The target was a sarcosine oxidase subunit gamma family protein from an unclassified Streptomyces, possibly a single domain of it.

Target sequence: MADTAQLARQRSPLAHVADRLAAATRSSGGAVRLAEVPFLAQVNVRVDAKSAAADAVGLALGFQLPLEPDTTVRTEDMTVVWLGPDEWLVMGRPGAQRDLESRIRSAAGDEHVSVTGVSAQRTTLARDETRAGFWVLVRSCFAGYVADWLLDAAVEYRV

Starting minibinder sequence: GFEVYDDPESSRRAAREPDPADGTIGAYNIIISLRTGRIYRVTFLPNEEDREAFKDFLRRLAREQ

Co-folded model of the target and the binder:
Amino acid sequence: MADTAQLARQRSPLAHVADRLAAATRSSGGAVRLAEVPFLAQVNVRVDAKSAAADAVGLALGFQLPLEPDTTVRTEDMTVVWLGPDEWLVMGRPGAQRDLESRIRSAAGDEHVSVTGVSAQRTTLARDETRAGFWVLVRSCFAGYVADWLLDAAVEYRV
Amino acid sequence: GFEVYDDPESSRRAAREPDPADGTIGAYNIIISLRTGRIYRVTFLPNEEDREAFKDFLRRLAREQ
Repeated sequence: MADTAQLARQRSPLAHVADRLAAATRSSGGAVRLAEVPFLAQVNVRVDAKSAAADAVGLALGFQLPLEPDTTVRTEDMTVVWLGPDEWLVMGRPGAQRDLESRIRSAAGDEHVSVTGVSAQRTTLARDETRAGFWVLVRSCFAGYVADWLLDAAVEYRV
Repeated sequence: GFEVYDDPESSRRAAREPDPADGTIGAYNIIISLRTGRIYRVTFLPNEEDREAFKDFLRRLAREQ
């Protein structure tokens, strides 16, 4: 009775440690919550920040691309990360990659813009605490290693 | 080791230089503070000694948020 689509379902980079992440969360009494946020859409964008194309791309996404180094813009369904003077990572809900690519390319028109789907490059580990919360965007090949570091760092919160 | 690139000059340099872990250019691991929206480019090399540096960094982020 298994659905054929279920059999083709992708496994996330950290599916094999999900129980360990949940156990660490429980062992801390929820003071530190660890979980993978898998399959986020990820699109790399390169464009001259001073160009009309950069402005048009921002409008199509509903905001200005962040221009200050090491900053992000976050909406209900997107997070946009500054990666360099002419480079951003656009993150969206699972399944949104092709839609995001199409919107960005259409907004740029004939202008010089590089738009690349990179959803498989990184997975996201979420660590939430009473006073702090952060995402670790980790390259998939390093994900297990970094999860072990986060699990080790959670030991001091055991109750 | 664990290294953090958290100012504009080091971030621009890290974007152009190979990741010490495997030589990949422009594919650093990234930490995003959800409260401030600031990012930190980071490396993770196989080294047990650097786990304490990572824990100290996380404690610093918690205090700043």

Every structure and binding outcome described here was predicted by computation, not measured.

The first candidate combined the binder edits I31D, R41I and F44L. In the parent, the starting design, Ile31 lay against target Phe134 and Val136, Arg41 hydrogen-bonded to the target's Leu83 backbone, and Phe44 contacted target Tyr145, Val146 and Trp149. The variant was predicted to engage the target far less strongly than the parent did. No reliable pose emerged, although placing a carboxylate against nonpolar residues was one plausible cost.

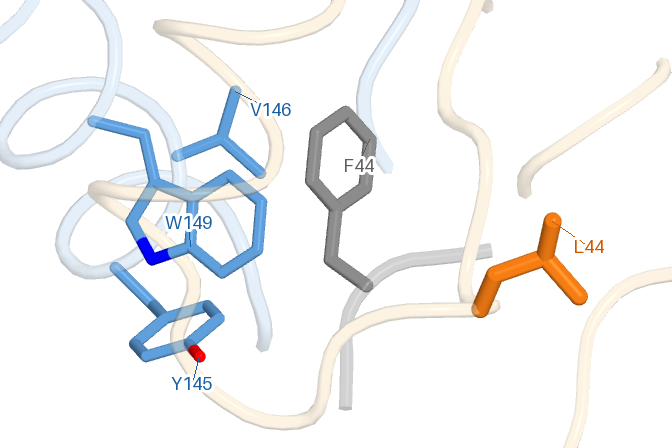
F44L, laid onto the parent's pose, near target Tyr145, Val146 and Trp149, with the old side chain gray, the new one orange and target residues blue. Only one of the repeated predictions is pictured each time, with dashes for its possible hydrogen bonds; the discussion ignores those that don't recur across predictions.

The second candidate carried I31V, L45Q and N47D. Ile31 rested on target Phe134 and Val136, the Leu45 backbone bonded to target Tyr145, and Asn47 grazed target Trp149. Relative to the parent, the edits seemed to leave predicted complex formation essentially unaffected, and they were not kept. Val31 preserved the packing, suggesting that a smaller hydrophobe sufficed, while Gln45 made no consistent contact and Asp47 stayed peripheral.

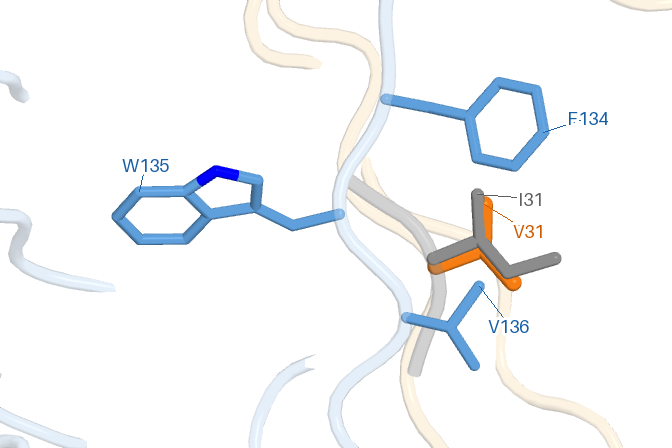
I31V beside target Phe134, Trp135 and Val136.

Next came R12E and D19E. Arg12, in the binder's first helix, only brushed target Pro69 and Pro85, and Asp19 formed a salt bridge with target Arg139. This was likely a better binder than the parent, by prediction, and it became the new parent. Glu12 settled against target Pro69, Trp82 and Pro85, and Glu19 kept the bridge. Closer seating of the helix may have helped, but neither edit was tested alone.

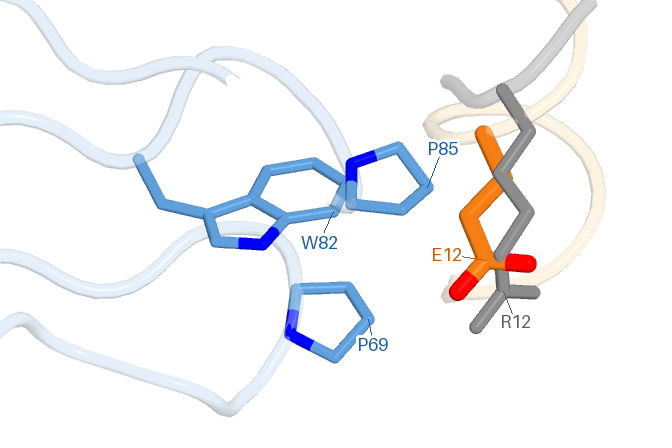
R12E with target Pro69, Trp82 and Pro85.

The fourth candidate introduced I25M, L34F and I39Y. Ile25 touched target Phe142 and Tyr145. Leu34 lay against target Arg74 and Gly133 through Trp135, and Ile39 against target Asp70 through Thr72, Val81 and Trp82. In the model, this variant engaged the target less strongly than the parent did. Met25 lost Tyr145, Phe34 lost its packing on Gly133, and Tyr39 lost Thr71 while bonding to the Trp82 backbone. Aromatic rings may have fitted these strand positions less well than branched aliphatic chains.

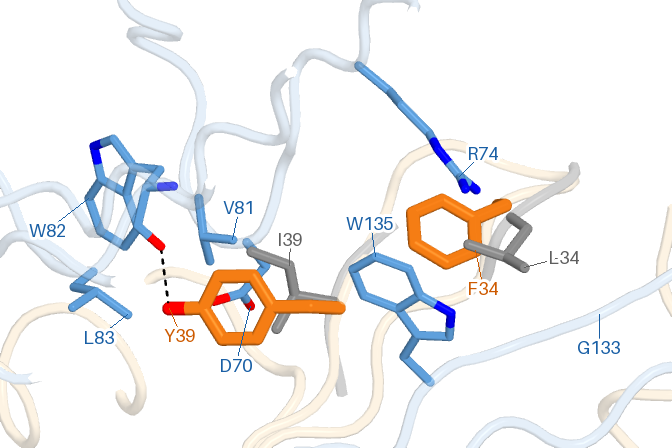
I39Y and L34F among target Asp70, Arg74, Val81, Trp82 and Trp135.

S11P, A21D and L34P followed. Ser11 hydrogen-bonded to target Asp70 and touched target Trp82, Ala21 had no lasting contact, and Leu34 paired its backbone with target Gly133. The edits appeared to strongly disfavor predicted complex formation relative to the parent. Pro11 and Asp21 made no stable contacts, and Pro34 retained only packing on target Phe134 and Trp135. Proline lacks an amide hydrogen, so it probably disrupted the strand pairing and perhaps the first helix too.

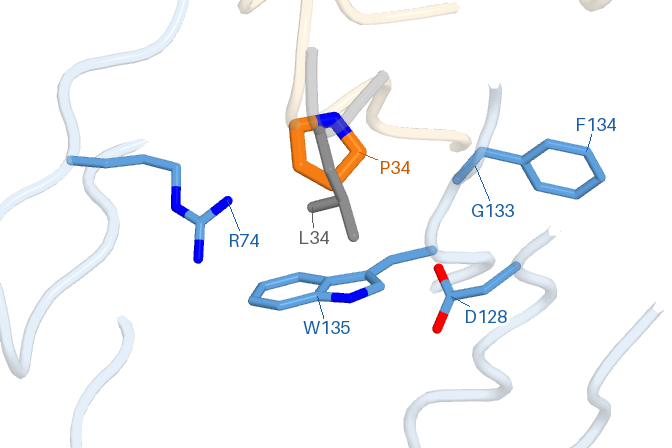
L34P near target Arg74, Gly133, Phe134 and Trp135.

The sixth candidate paired E12K with F44H. Glu12 contacted target Pro69, Trp82 and Pro85, and Phe44 leaned on target Trp149. The prediction was of a poorer binder than the parent. Lys12 reached only Pro69, and His44 had no persistent partner. Lysine, like the original arginine, seemed to sit less well here than glutamate, and polar histidine may have been a weak substitute on an aromatic surface.

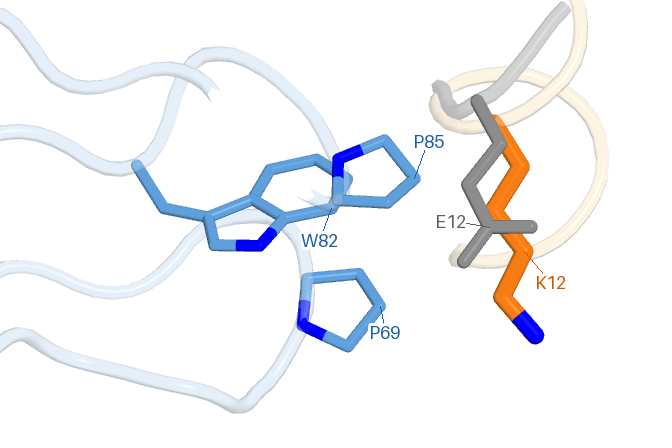
E12K with target Pro69, Trp82 and Pro85.

The seventh made the edits R35K and L58R. Arg35 skimmed target Arg131 through Gly133, while Leu58, in the binder's second helix, rested on target Arg127. The variant was computed to engage the target less strongly than the parent did. Lys35 made no regular contact. Arg58 formed salt bridges with target Glu129 and Glu156 and bonded to target Tyr157, but it also sat near the positive Arg127. Repulsion and the cost of desolvating a charge may have outweighed those gains.

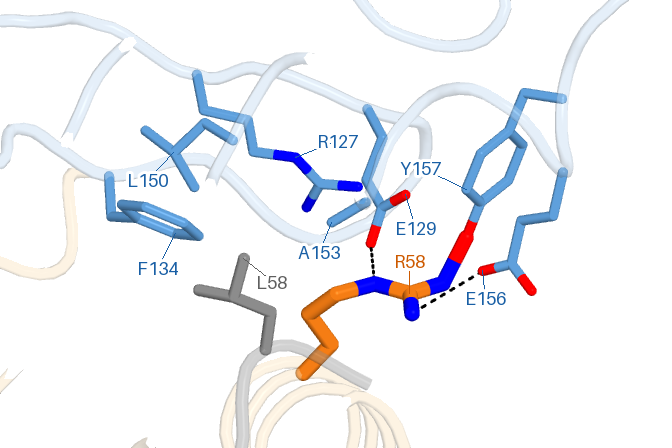
L58R among target Arg127, Glu129, Glu156 and Tyr157.

R38I and I39A altered the binder's third strand. Arg38 scarcely met target Asp70, whereas Ile39 paired with its backbone and covered the surrounding target patch, including Val81 and Trp82. Compared with the parent, the pair seemed to greatly disfavor modelled complex formation. Ile38 remained marginal, and Ala39 kept the backbone bond but none of the packing. A methyl group was probably too small to fill the site.

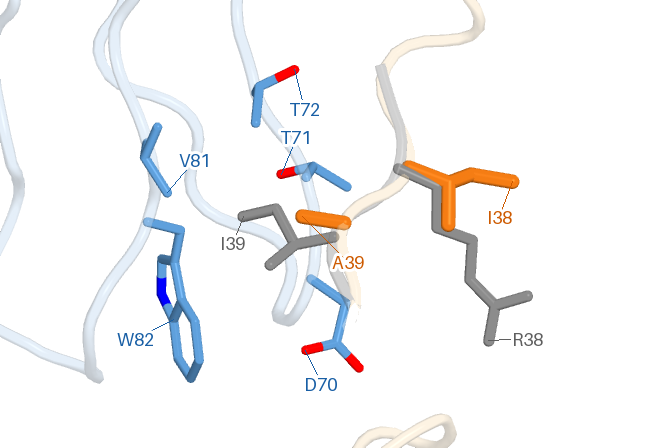
I39A and R38I near target Asp70, Thr71, Thr72, Val81 and Trp82.

The ninth candidate contained Y28T and L34Y. Tyr28 made a backbone hydrogen bond to target Arg122 and lay against it and target Arg139, while Leu34 sat by target Arg74 and Gly133 through Trp135. This was expected to be a much poorer binder than the parent. Thr28 lost its contacts, whereas Tyr34 kept the Gly133 pairing and reached target Asp128. The loss at position 28 may have mattered, though every candidate that replaced Leu34 fell behind.

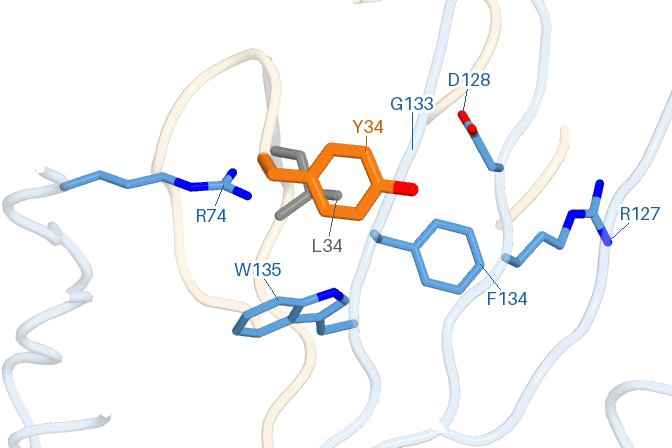
L34Y with target Arg74, Asp128, Gly133, Phe134 and Trp135.

S11E and I30Y came next. Ser11 bonded to target Asp70, and Ile30 paired its backbone with target Leu137. The variant engaged the target less strongly in the prediction than the parent did. Tyr30 kept that pairing and added packing on target Leu83, Arg122 and Leu137, but Glu11 lost Asp70, and the first helix shed other contacts. Repulsion between the carboxylates may have loosened it.

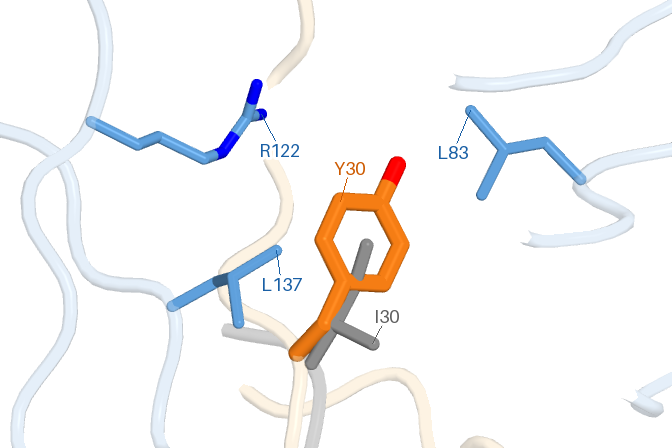
I30Y beside target Leu83, Arg122 and Leu137.

The eleventh candidate carried F44V and Q65I. Phe44 contacted target Trp149, and the terminal Gln65 touched target Ala132 and bonded to the target's Gly133 backbone. Relative to the parent, these edits seemed to disfavor predicted complex formation. Val44 touched target Val146 and Trp149, while Ile65 lost its contacts. Valine may have offered too little surface to replace the ring.

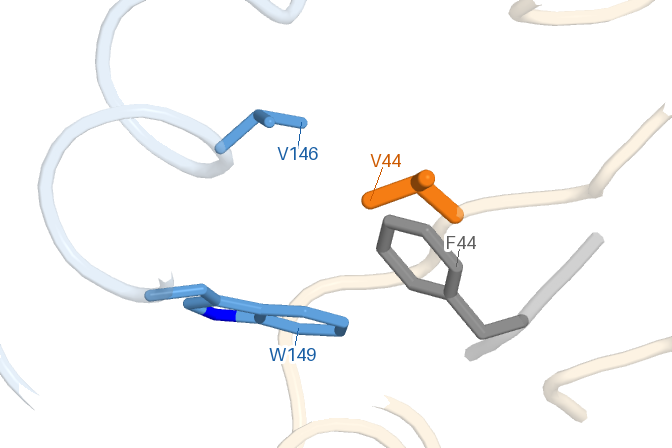
F44V with target Val146 and Trp149.

The twelfth combined P46A, L58V and Q65L. Pro46 lay on target Tyr145 and bonded to it through the backbone, Leu58 touched target Arg127, and Gln65 met target Ala132 and Gly133. The candidate was predicted to be on par with the parent, which was retained. Ala46 kept only the packing, Val58 contacted target Phe134 and Leu150, and Leu65 disengaged. Gln65 thus looked dispensable, pointing tentatively to F44V in the preceding result.

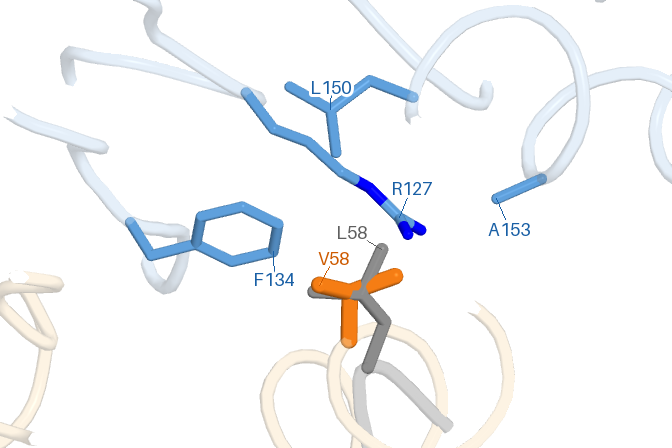
L58V among target Arg127, Phe134, Leu150 and Ala153.

I31R and R59I were then tried. Ile31 sat on target Phe134 and Val136, and Arg59 formed a salt bridge with target Glu156. The modelled variant engaged the target far less strongly than the parent did. Arg31 hardly reached the target strand, and Ile59 lost the bridge. Together with I31D, this suggested that charge of either sign was unsuited to position 31, although neither edit was isolated.

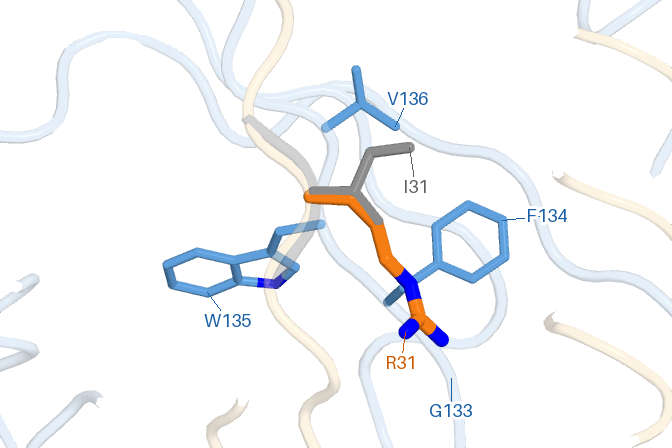
I31R near target Gly133 through Val136.

The fourteenth candidate introduced E3Q, I31L and S33V. Glu3 had no consistent contact, Ile31 lay on target Phe134 and Val136, and Ser33 grazed target Gly133 and Phe134. Relative to the parent, the edits seemed to favor predicted complex formation, and this became the new parent. Gln3 stayed uninvolved, but the binder's second strand slid by one residue. Leu31 now paired with target Leu137 and Val33 with target Trp135, roles first held by binder Ile30 and Ile32. Both new side chains contacted Leu137. Valine's preference for strands and its nonpolar surface may have supported this register, though the edits were not separated.

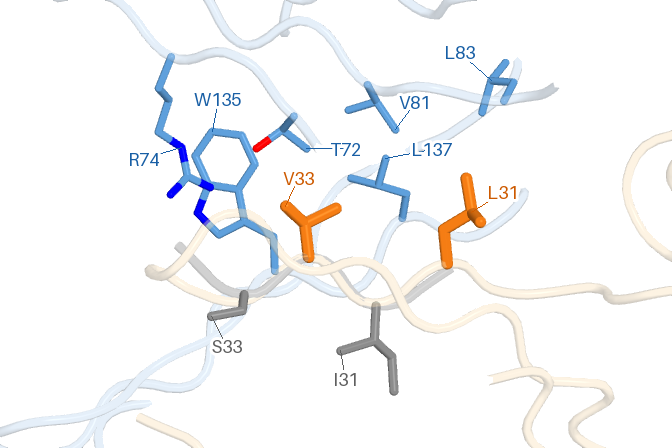
I31L and S33V, with the old binder laid onto the new pose, near target Val81, Leu83, Trp135 and Leu137.

S11K, N47W and D50S were made on this parent. Ser11 bonded to target Asp70, while Asn47 and Asp50 only brushed target Trp149. The result was likely a poorer binder than the parent, according to the model. Lys11 bridged to Asp70 and Ser50 contacted Trp149, but Trp47 stayed peripheral, and binder Pro8 and Glu12 lost their packing. Despite its complementary charge, the long lysine may have displaced the helix.

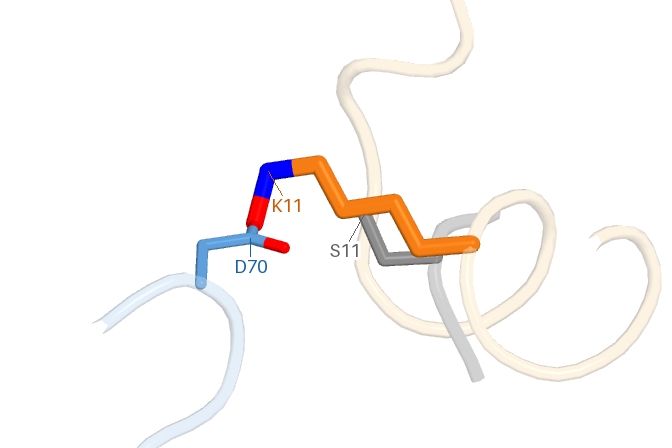
S11K beside target Asp70.

The sixteenth candidate paired A15L with R59A. Ala15 lightly touched target Leu83 and Gly84, and Arg59 bridged to target Glu156. The variant was predicted to engage the target less strongly than the parent did. Leu15 contacted Leu83, but Ala59 had no partner, and binder Glu12 left target Pro69. The added packing apparently failed to offset these losses.

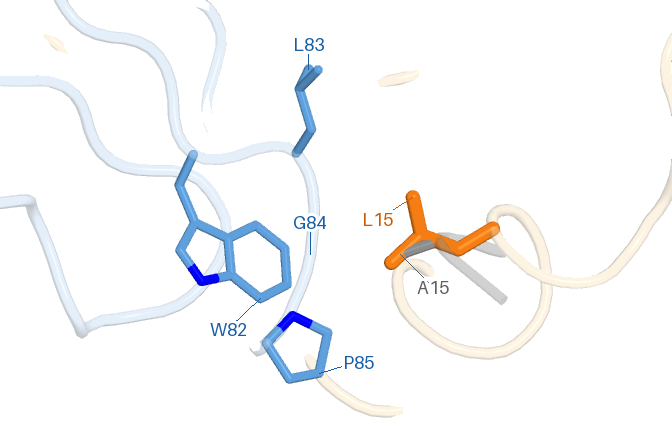
A15L near target Trp82, Leu83, Gly84 and Pro85.

The best design was the fourteenth candidate, carrying E3Q, R12E, D19E, I31L and S33V. It had a confidently modelled interface and was predicted to bind far better than the starting design.

Final sequence: GFQVYDDPESSERAAREPEPADGTIGAYNILIVLRTGRIYRVTFLPNEEDREAFKDFLRRLAREQ

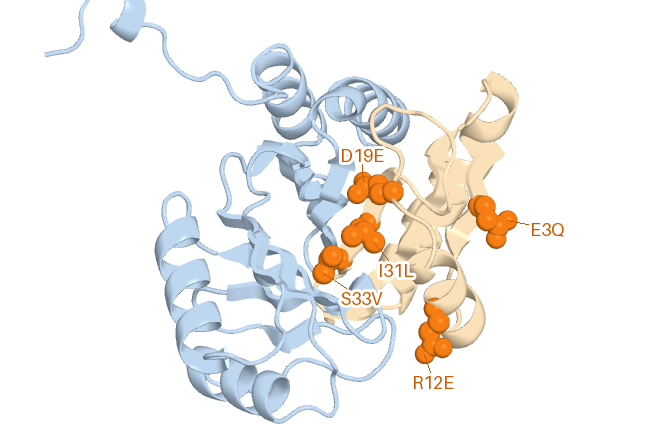
The final complex, with the target pale blue, the binder pale orange and side chains differing from the start as orange spheres.

Overall, the predictions favored backbone pairing of binder Leu31, Val33 and Arg35 with target Leu137, Trp135 and Gly133, and of binder Gly37 and Ile39 with target Thr72 and Asp70. Medium-sized aliphatic side chains suited binder positions 31, 33, 34 and 39. Binder Phe44, Phe54 and Leu58 covered the target's hydrophobic helix face around Trp149 and Leu150, with valine apparently tolerated at 58. Around this core, the models favored a small hydrogen-bonding serine at 11 for target Asp70, glutamate at 12 against target Pro69 and Trp82, an acid at 19 near target Arg122 and Arg139, and arginine at 59 for target Glu156.

Because edits came in groups, the cautions were inferences. The predictions disfavored charge at binder position 31, proline or aromatics at 34, alanine or tyrosine at 39, arginine at 58, and the tested replacements of Ser11, Phe44 and Arg59. New salt bridges or extra packing did not by themselves ensure better predicted binding.